A phenylalanine on an exposed strand was the landmark of this site, lying among the largely hydrophobic side chains that the target, a GNAT family N-acetyltransferase from Bacillales, presented to a 72-residue minibinder. All structures and binding effects described here were computed, not measured.

Target sequence: MSELLVLLFVYSFVTETENKLVGFIAAIGSKLKRNQHAVYLVLGVSEDYRGQGIATKLFNKLFVWAKDVGISRLGLMVIKGNTKAFNLYKKMGFVLKGEKIHSLKINEKFANEYYLYKLL

Starting binder: QSERIREWLKLREEAEREGPDDEEDGEDEFARFIREFQDALMEALDNGVSADEVQEIMESLFERFVERLRRR

Backbone model:
């Protein structure tokens, strides 16, 4: 039995309007001693609410939380070609780590993914 | 209790079953889970769920991932 399975966790911030979710950010990590400094992020903002700074606010709340609990490395992935998300992540201080070749097949065409990271 | 959430998870399972076999990508059950987690939450967001419903979705996806790893 893997200790990683038992030690995984999720921490999240959300934004609501009129009792409906309009944005989220979640950090997924491990309590294993050698991995406990790092989390992976997922984030989304409703199409109708994009362009209003919601993602920036969610990132900033998560950065404060991460520093407070001793997380020093954040990771995320984005499909190559999603230029708006990539530019946002660069603005928030993420740096390109690498590229996964033909990791996805979308509409019978292969696509690549970027891995990015941010050190706190 | 949440028929909507069970329907979401069932649809995700069916889509996941049709995905490519990733045995060549041996690094990465965790990265695959992160991608699946992102996709499921974006679909839930686009369908107008509440924060309480998204919490249930997160819990269900996480439990499913842990179960998958226990089976190897």
């Amino acid at each position: 039995m893997s200790e990683l399975l038992v030690l995984l966790f999720v921490y999240s911030f959300v934004t609501e309007t009129e009792n409906k979710l309009v944005g989220f950010i979640a950090a997924i990590g491990s309590k294993l001693k050698r991995n406990q400094h790092a989390v992976y992020l997922v984030l989304g903002v409703s199409e109708d609410y994009r362009g209003q700074g919601i993602a920036t606010k969610l990132f900033n709340k998560l950065f404060v939380w991460a520093k407070d609990v001793g997380i020093s490395r954040l990771g995320l992935m984005v499909i190559k070609g999603n230029t708006k998300a990539f530019n946002l992540y660069k603005k928030m201080g993420f740096v390109l780590k690498g590229e996964k070749i033909h990791s996805l097949k979308i509409n019978e065409k292969f696509a690549n993914e970027y891995y990015l990271y941010k050190l706190l | 209790q949440s028929e909507r959430i069970r329907e979401w998870l069932k649809l995700r399972e069916e889509a996941e079953r049709e995905g490519p076999d990733d045995e060549e990508d041996g690094e990465d059950e965790f990265a695959r889970f992160i991608r699946e987690f992102q996709d499921a939450l974006m679909e839930a967001l686009d369908n107008g769920v509440s924060a309480d419903e998204v919490q249930e979705i997160m819990e269900s996806l996480f439990e499913r991932f842990v179960e998958r790893l226990r089976r190897r």

That phenylalanine was the target's F24. The binder laid helix 2 across it and the neighbouring I28, Y40 and V42, while helix 3 reached target L8, V10 and S12. Mutations always refer to the binder, and each candidate was built on the current lead and compared with it.

Q38→R/L41→Q/L45→F probably left the binder holding the target far less tightly. In helix 2, Q38 had hydrogen-bonded to the backbone of target L43, L41 had touched F24, and L45 had nestled among L21, V22 and F24. No reliable pose emerged, so the blame could not be divided.

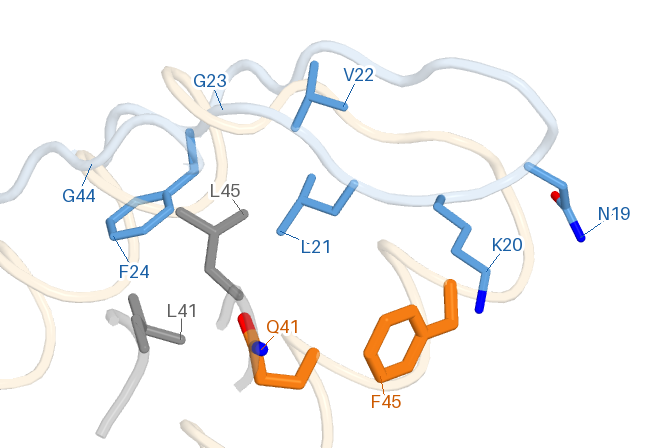
L45→F/L41→Q overlaid on the earlier pose near target L21 and F24, with old side chains gray, new ones orange and target residues blue. Here and below, any dashes link polar atoms that lie close in one sampled model; the text follows the consensus of the predictions, so the two can differ.

The predicted affinity of V66→I came out even with the current lead. The longer side chain in helix 3 reached target L8, where valine had only grazed L5, but this bought nothing evident and valine stayed.

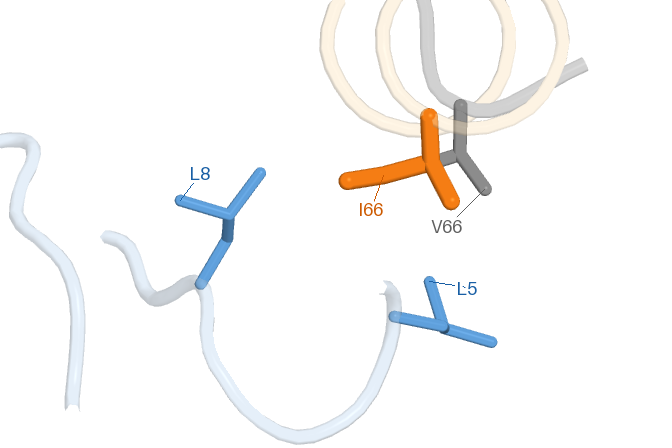
V66→I beside target L5 and L8.

With L45→S, modelled binding was reduced. Leucine had bridged the target's L21–F24 and G44–S46 segments, whereas serine gave no dependable pose. A small hydroxyl side chain presumably could not replace that hydrophobic cover.

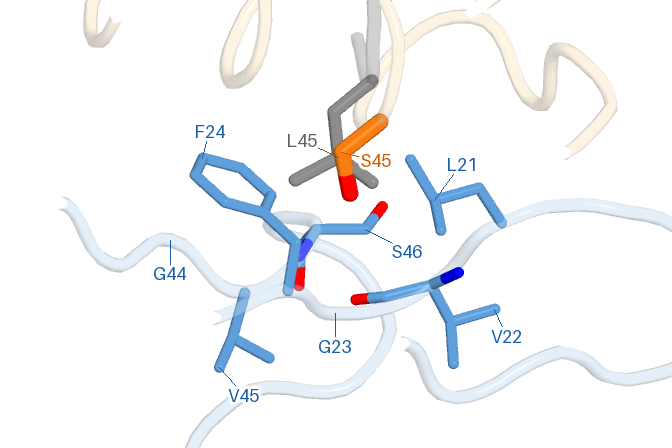
L45→S near target L21, V22, F24 and S46.

I34→L probably tightened binding, and it became the current lead. This helix 2 residue kept target I28, Y40 and M77 and added V42. Moving the branch one carbon outward seemed to fit the same hydrophobic volume better to the patch.

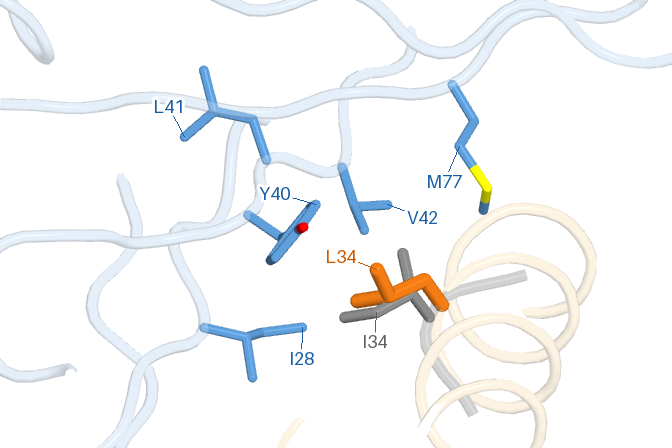
I34→L among target I28, Y40, V42 and M77.

In predicted affinity, L34→N/Q38→L/A51→Q fell far behind, with no convincing pose. It put an amide on the hydrophobic patch, removed the group that bonded to target L43, and enlarged the helix 3 alanine beside target E16. The first two looked the likelier culprits, though neither was isolated.

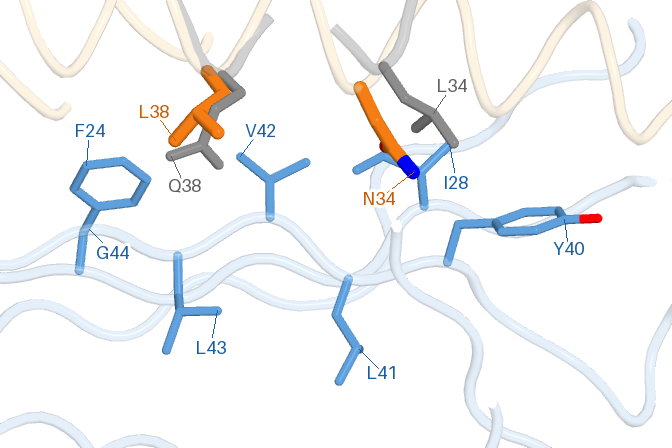
L34→N/Q38→L near target I28, Y40, V42 and L43.

Q38→E/D46→N/Q55→L lowered computed binding. Glutamate still touched target V42 but lost the L43 backbone bond, perhaps because a carboxylate cannot donate a hydrogen as an amide can. N46 removed a like-charge pairing with target E47, and L55, like the glutamine before it, only brushed S12. The binder shifted, losing contacts with target M77, S12 and V10.

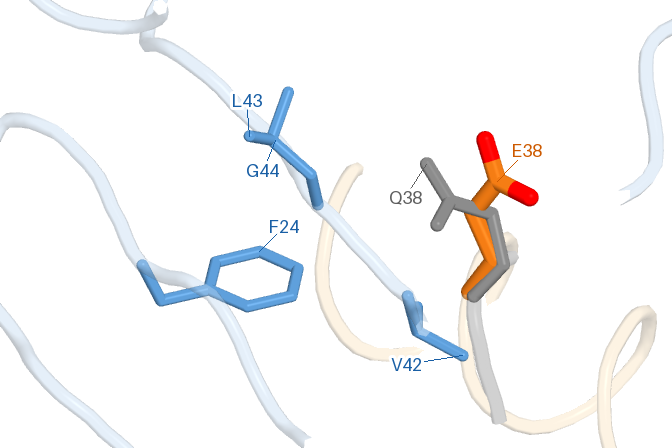
Q38→E beside target V42 and L43.

L45→A probably loosened the binder's grip. Alanine still reached target L21 and S46 but gave up V22, G23 and F24, and the pose moved. Being nonpolar was apparently insufficient here without a longer reach.

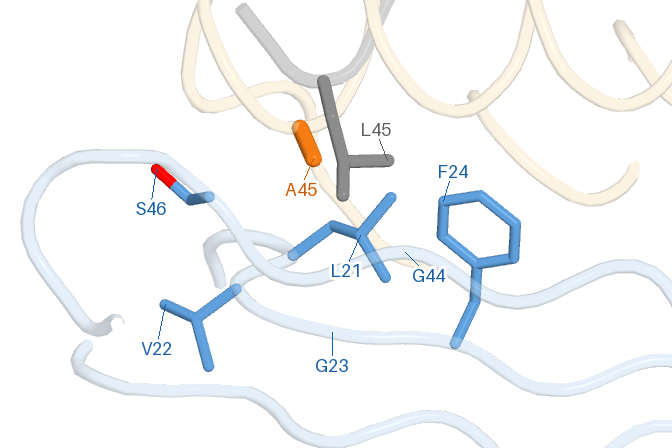
L45→A near target L21, V22, G23 and F24.

The modelled affinity of A31→F/L45→E/R70→Q came out far behind, and no pose could be trusted. A31 had rested on target M77, while R70 had scarcely met L5. A carboxylate in leucine's hydrophobic seat was a plausible cause, although the bulky F31 may have contributed.

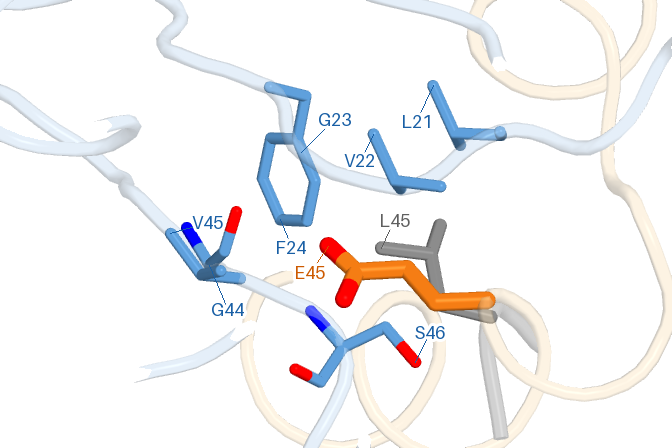
L45→E near target L21, V22 and F24.

For L41→M/L45→W/R70→Y, predicted binding dropped steeply, again without a credible pose. Both leucines had lain against target F24, whereas position 70 was peripheral. A rigid aromatic ring may have been too much for position 45, but both aromatics tried there came with other mutations.

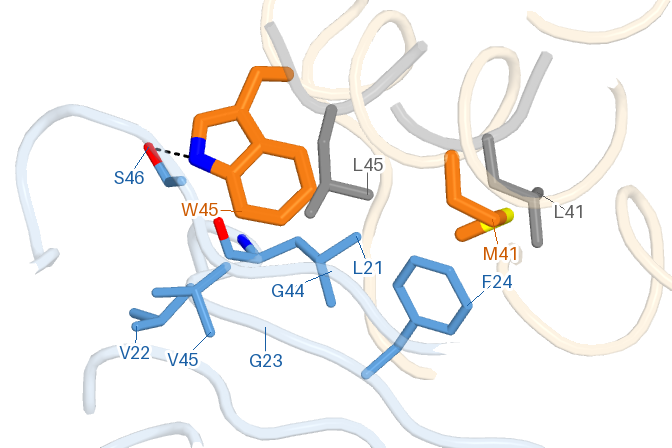
L45→W/L41→M around target L21, F24 and G44.

A51→R probably weakened binding. Arginine turned alanine's simple contact with target E16 into a salt bridge, while binder M58 moved from S12 to V10. The contacts did not explain the loss, though exposed ion pairs often barely repay their desolvation.

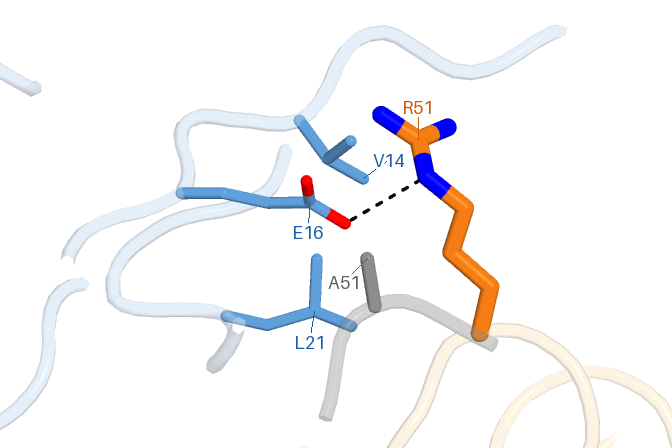
A51→R near target V14, E16 and L21.

Q38→V came out far behind in predicted affinity and produced no reliable pose. Glutamine had both lain on target V42 and bonded to the L43 backbone. Valine is shorter, cannot make that bond and suits helices less well. This single mutation suggested that losing glutamine could also have sufficed to undo the earlier combinations carrying R38 or L38.

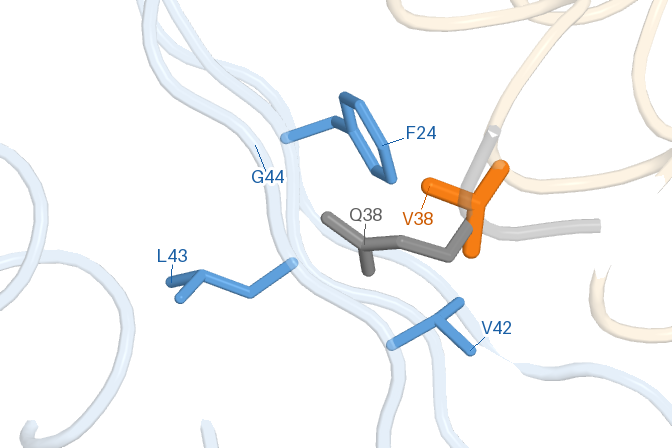
Q38→V near target V42, L43 and G44.

Computed binding declined with R35→K. Lysine in helix 2 kept the contact with target L104 but lost the salt bridge to E113. Charge alone was seemingly not enough without arginine's longer reach and broad guanidinium group.

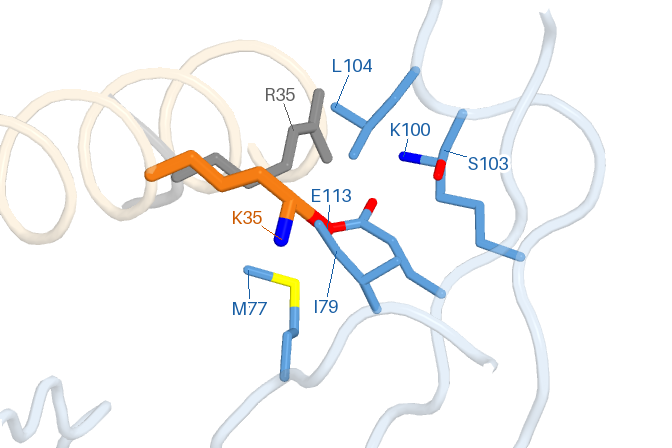
R35→K near target K100, L104 and E113.

A31→L/F37→M/D46→K probably bound about as tightly as the current lead, and was not retained. L31 added target Y115 to M77, M37 kept phenylalanine's contacts with I28 and V42, and K46 left the like-charge pairing with E47 without finding a steady partner. The pose shifted, and gains may have offset losses.

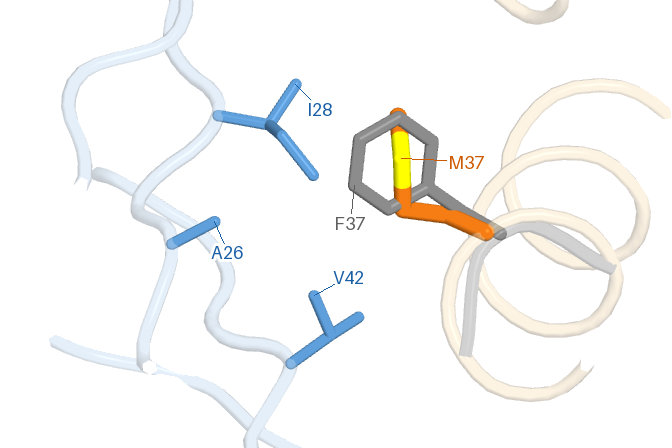
F37→M against target A26, I28 and V42.

The expected affinity of R35→K/F37→G/V66→I fell behind. K35 touched target I79 and L104 but again missed E113, glycine abandoned I28 and V42, and I66 only skimmed L5. Helix 3 lost contacts as the binder moved. Since R35→K had already been unfavourable alone, the glycine's share remained uncertain.

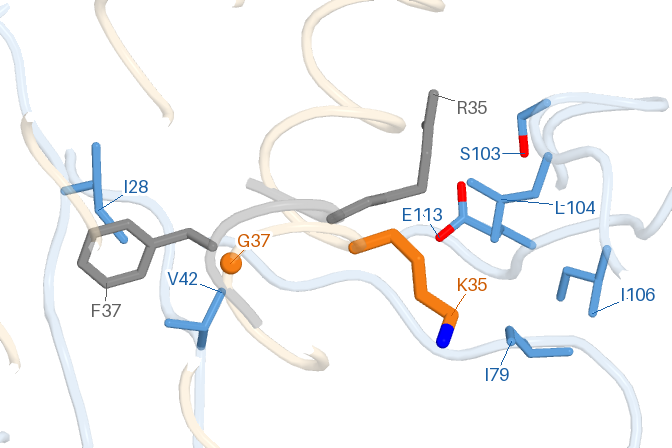
R35→K/F37→G near target I28, V42, L104 and E113.

M42→A left modelled binding about unchanged, and methionine stayed. Alanine lost the contacts with target F24 and G44, but in the shifted pose binder F37 reached F24 and L45 reached G44. Its helix 2 neighbours apparently covered for it.

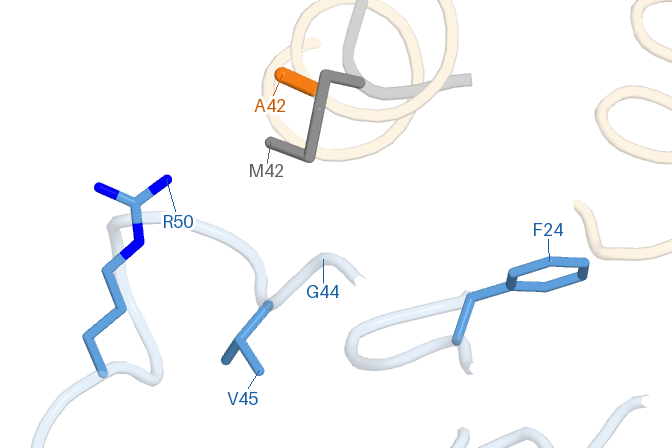
M42→A near target F24 and G44.

L45→M probably strengthened binding, and it became the current lead. Methionine kept target L21, V22, F24 and S46 and exchanged G23 for V45, while binder V49 settled against L21. A long, flexible, unbranched side chain seemed to follow this surface better than leucine.

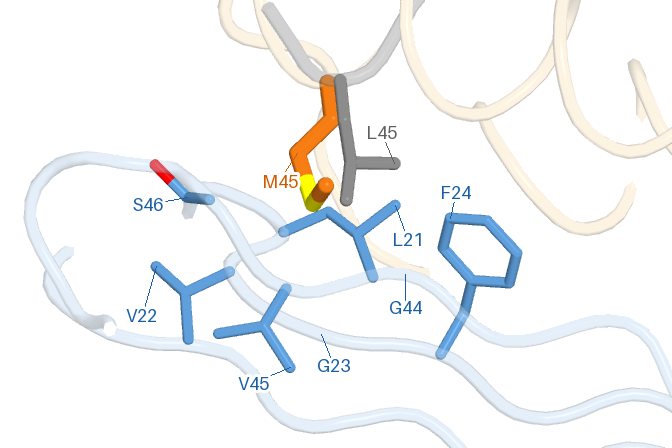
L45→M among target L21, V22, F24, V45 and S46.

In predicted affinity, A31→S drew level, and alanine was kept. Serine stayed on target M77 and added a hydrogen bond to Y115, but binder R35 came close to the like-charged K100, possibly cancelling any benefit.

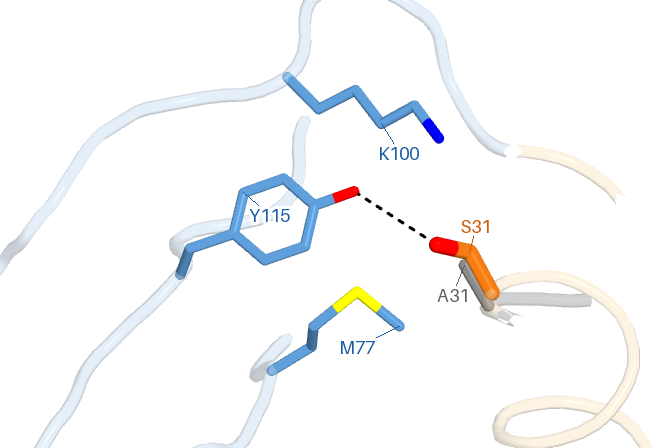
A31→S near target M77, K100 and Y115.

M42→W reduced computed binding. Tryptophan lay on target G44 and V45 and no longer on F24, and binder Q38 lost its bond to the L43 backbone. As alanine had been tolerated without touching F24, disturbing the glutamine one turn away was the likelier cost.

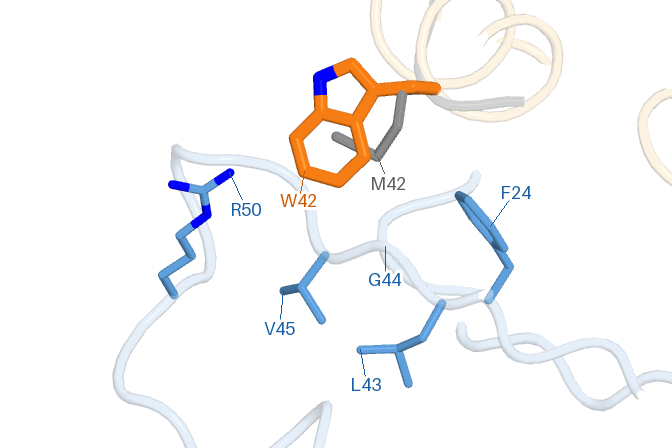
M42→W near target F24, L43, G44 and V45.

L41→V/Q55→H/F62→A probably made binding tighter, and it became the current lead. V41 still touched target F24, H55 preserved the hydrogen bond that Q55 had by then formed with S12, and A62 kept L8 while giving up F9 and V10. Binder F37 gained target A26, M58 gained V10 and M45 regained G23, although M45 lost V45 and S46, and L34 lost I28. Smaller side chains may have let the helices settle differently, but no mutation could be credited individually.

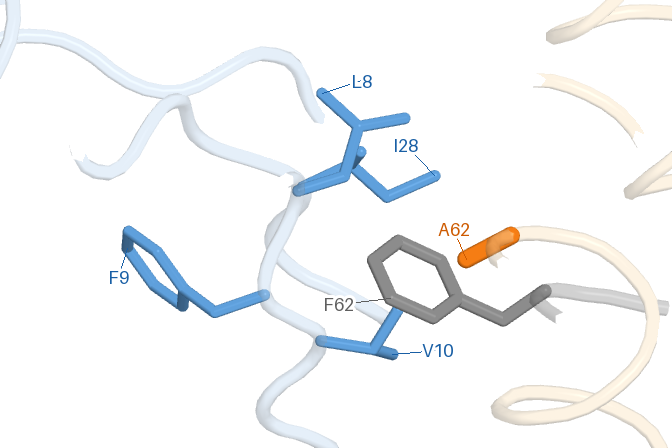
F62→A near target L8, F9, V10 and I28.

That candidate was the best overall. It carried I34→L/L41→V/L45→M/Q55→H/F62→A and was predicted to bind far better than the starting design, with a confidently modelled interface.

Final binder: QSERIREWLKLREEAEREGPDDEEDGEDEFARFLREFQDAVMEAMDNGVSADEVHEIMESLAERFVERLRRR

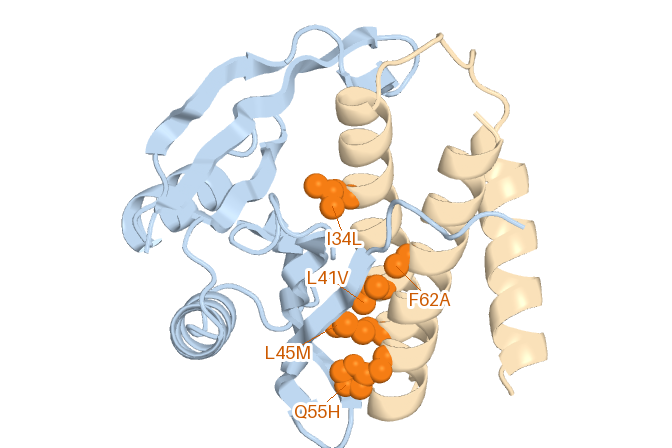
The final complex, with the target pale blue, the binder pale orange and side chains that differ from the start as orange spheres.

The predictions favoured a binder whose helix 2 covered the target's strands with well-fitted hydrophobic side chains: methionine at 45 over L21–F24, leucine at 34 on Y40 and V42, and phenylalanine, or perhaps methionine, at 37 on I28 and V42. They also favoured two specific polar contacts, from glutamine at 38 to the target's L43 backbone and from arginine at 35 to its E113. Helix 3 supplied supporting contacts along target L8, V10 and S12, and smaller residues at binder 41 and 62 did well in combination with H55. Positions 31 and 66 tolerated modest changes, and 42 tolerated alanine. The models argued against replacing Q38, small or polar residues at 45 and probably aromatics there, lysine at 35, tryptophan at 42 and arginine at 51.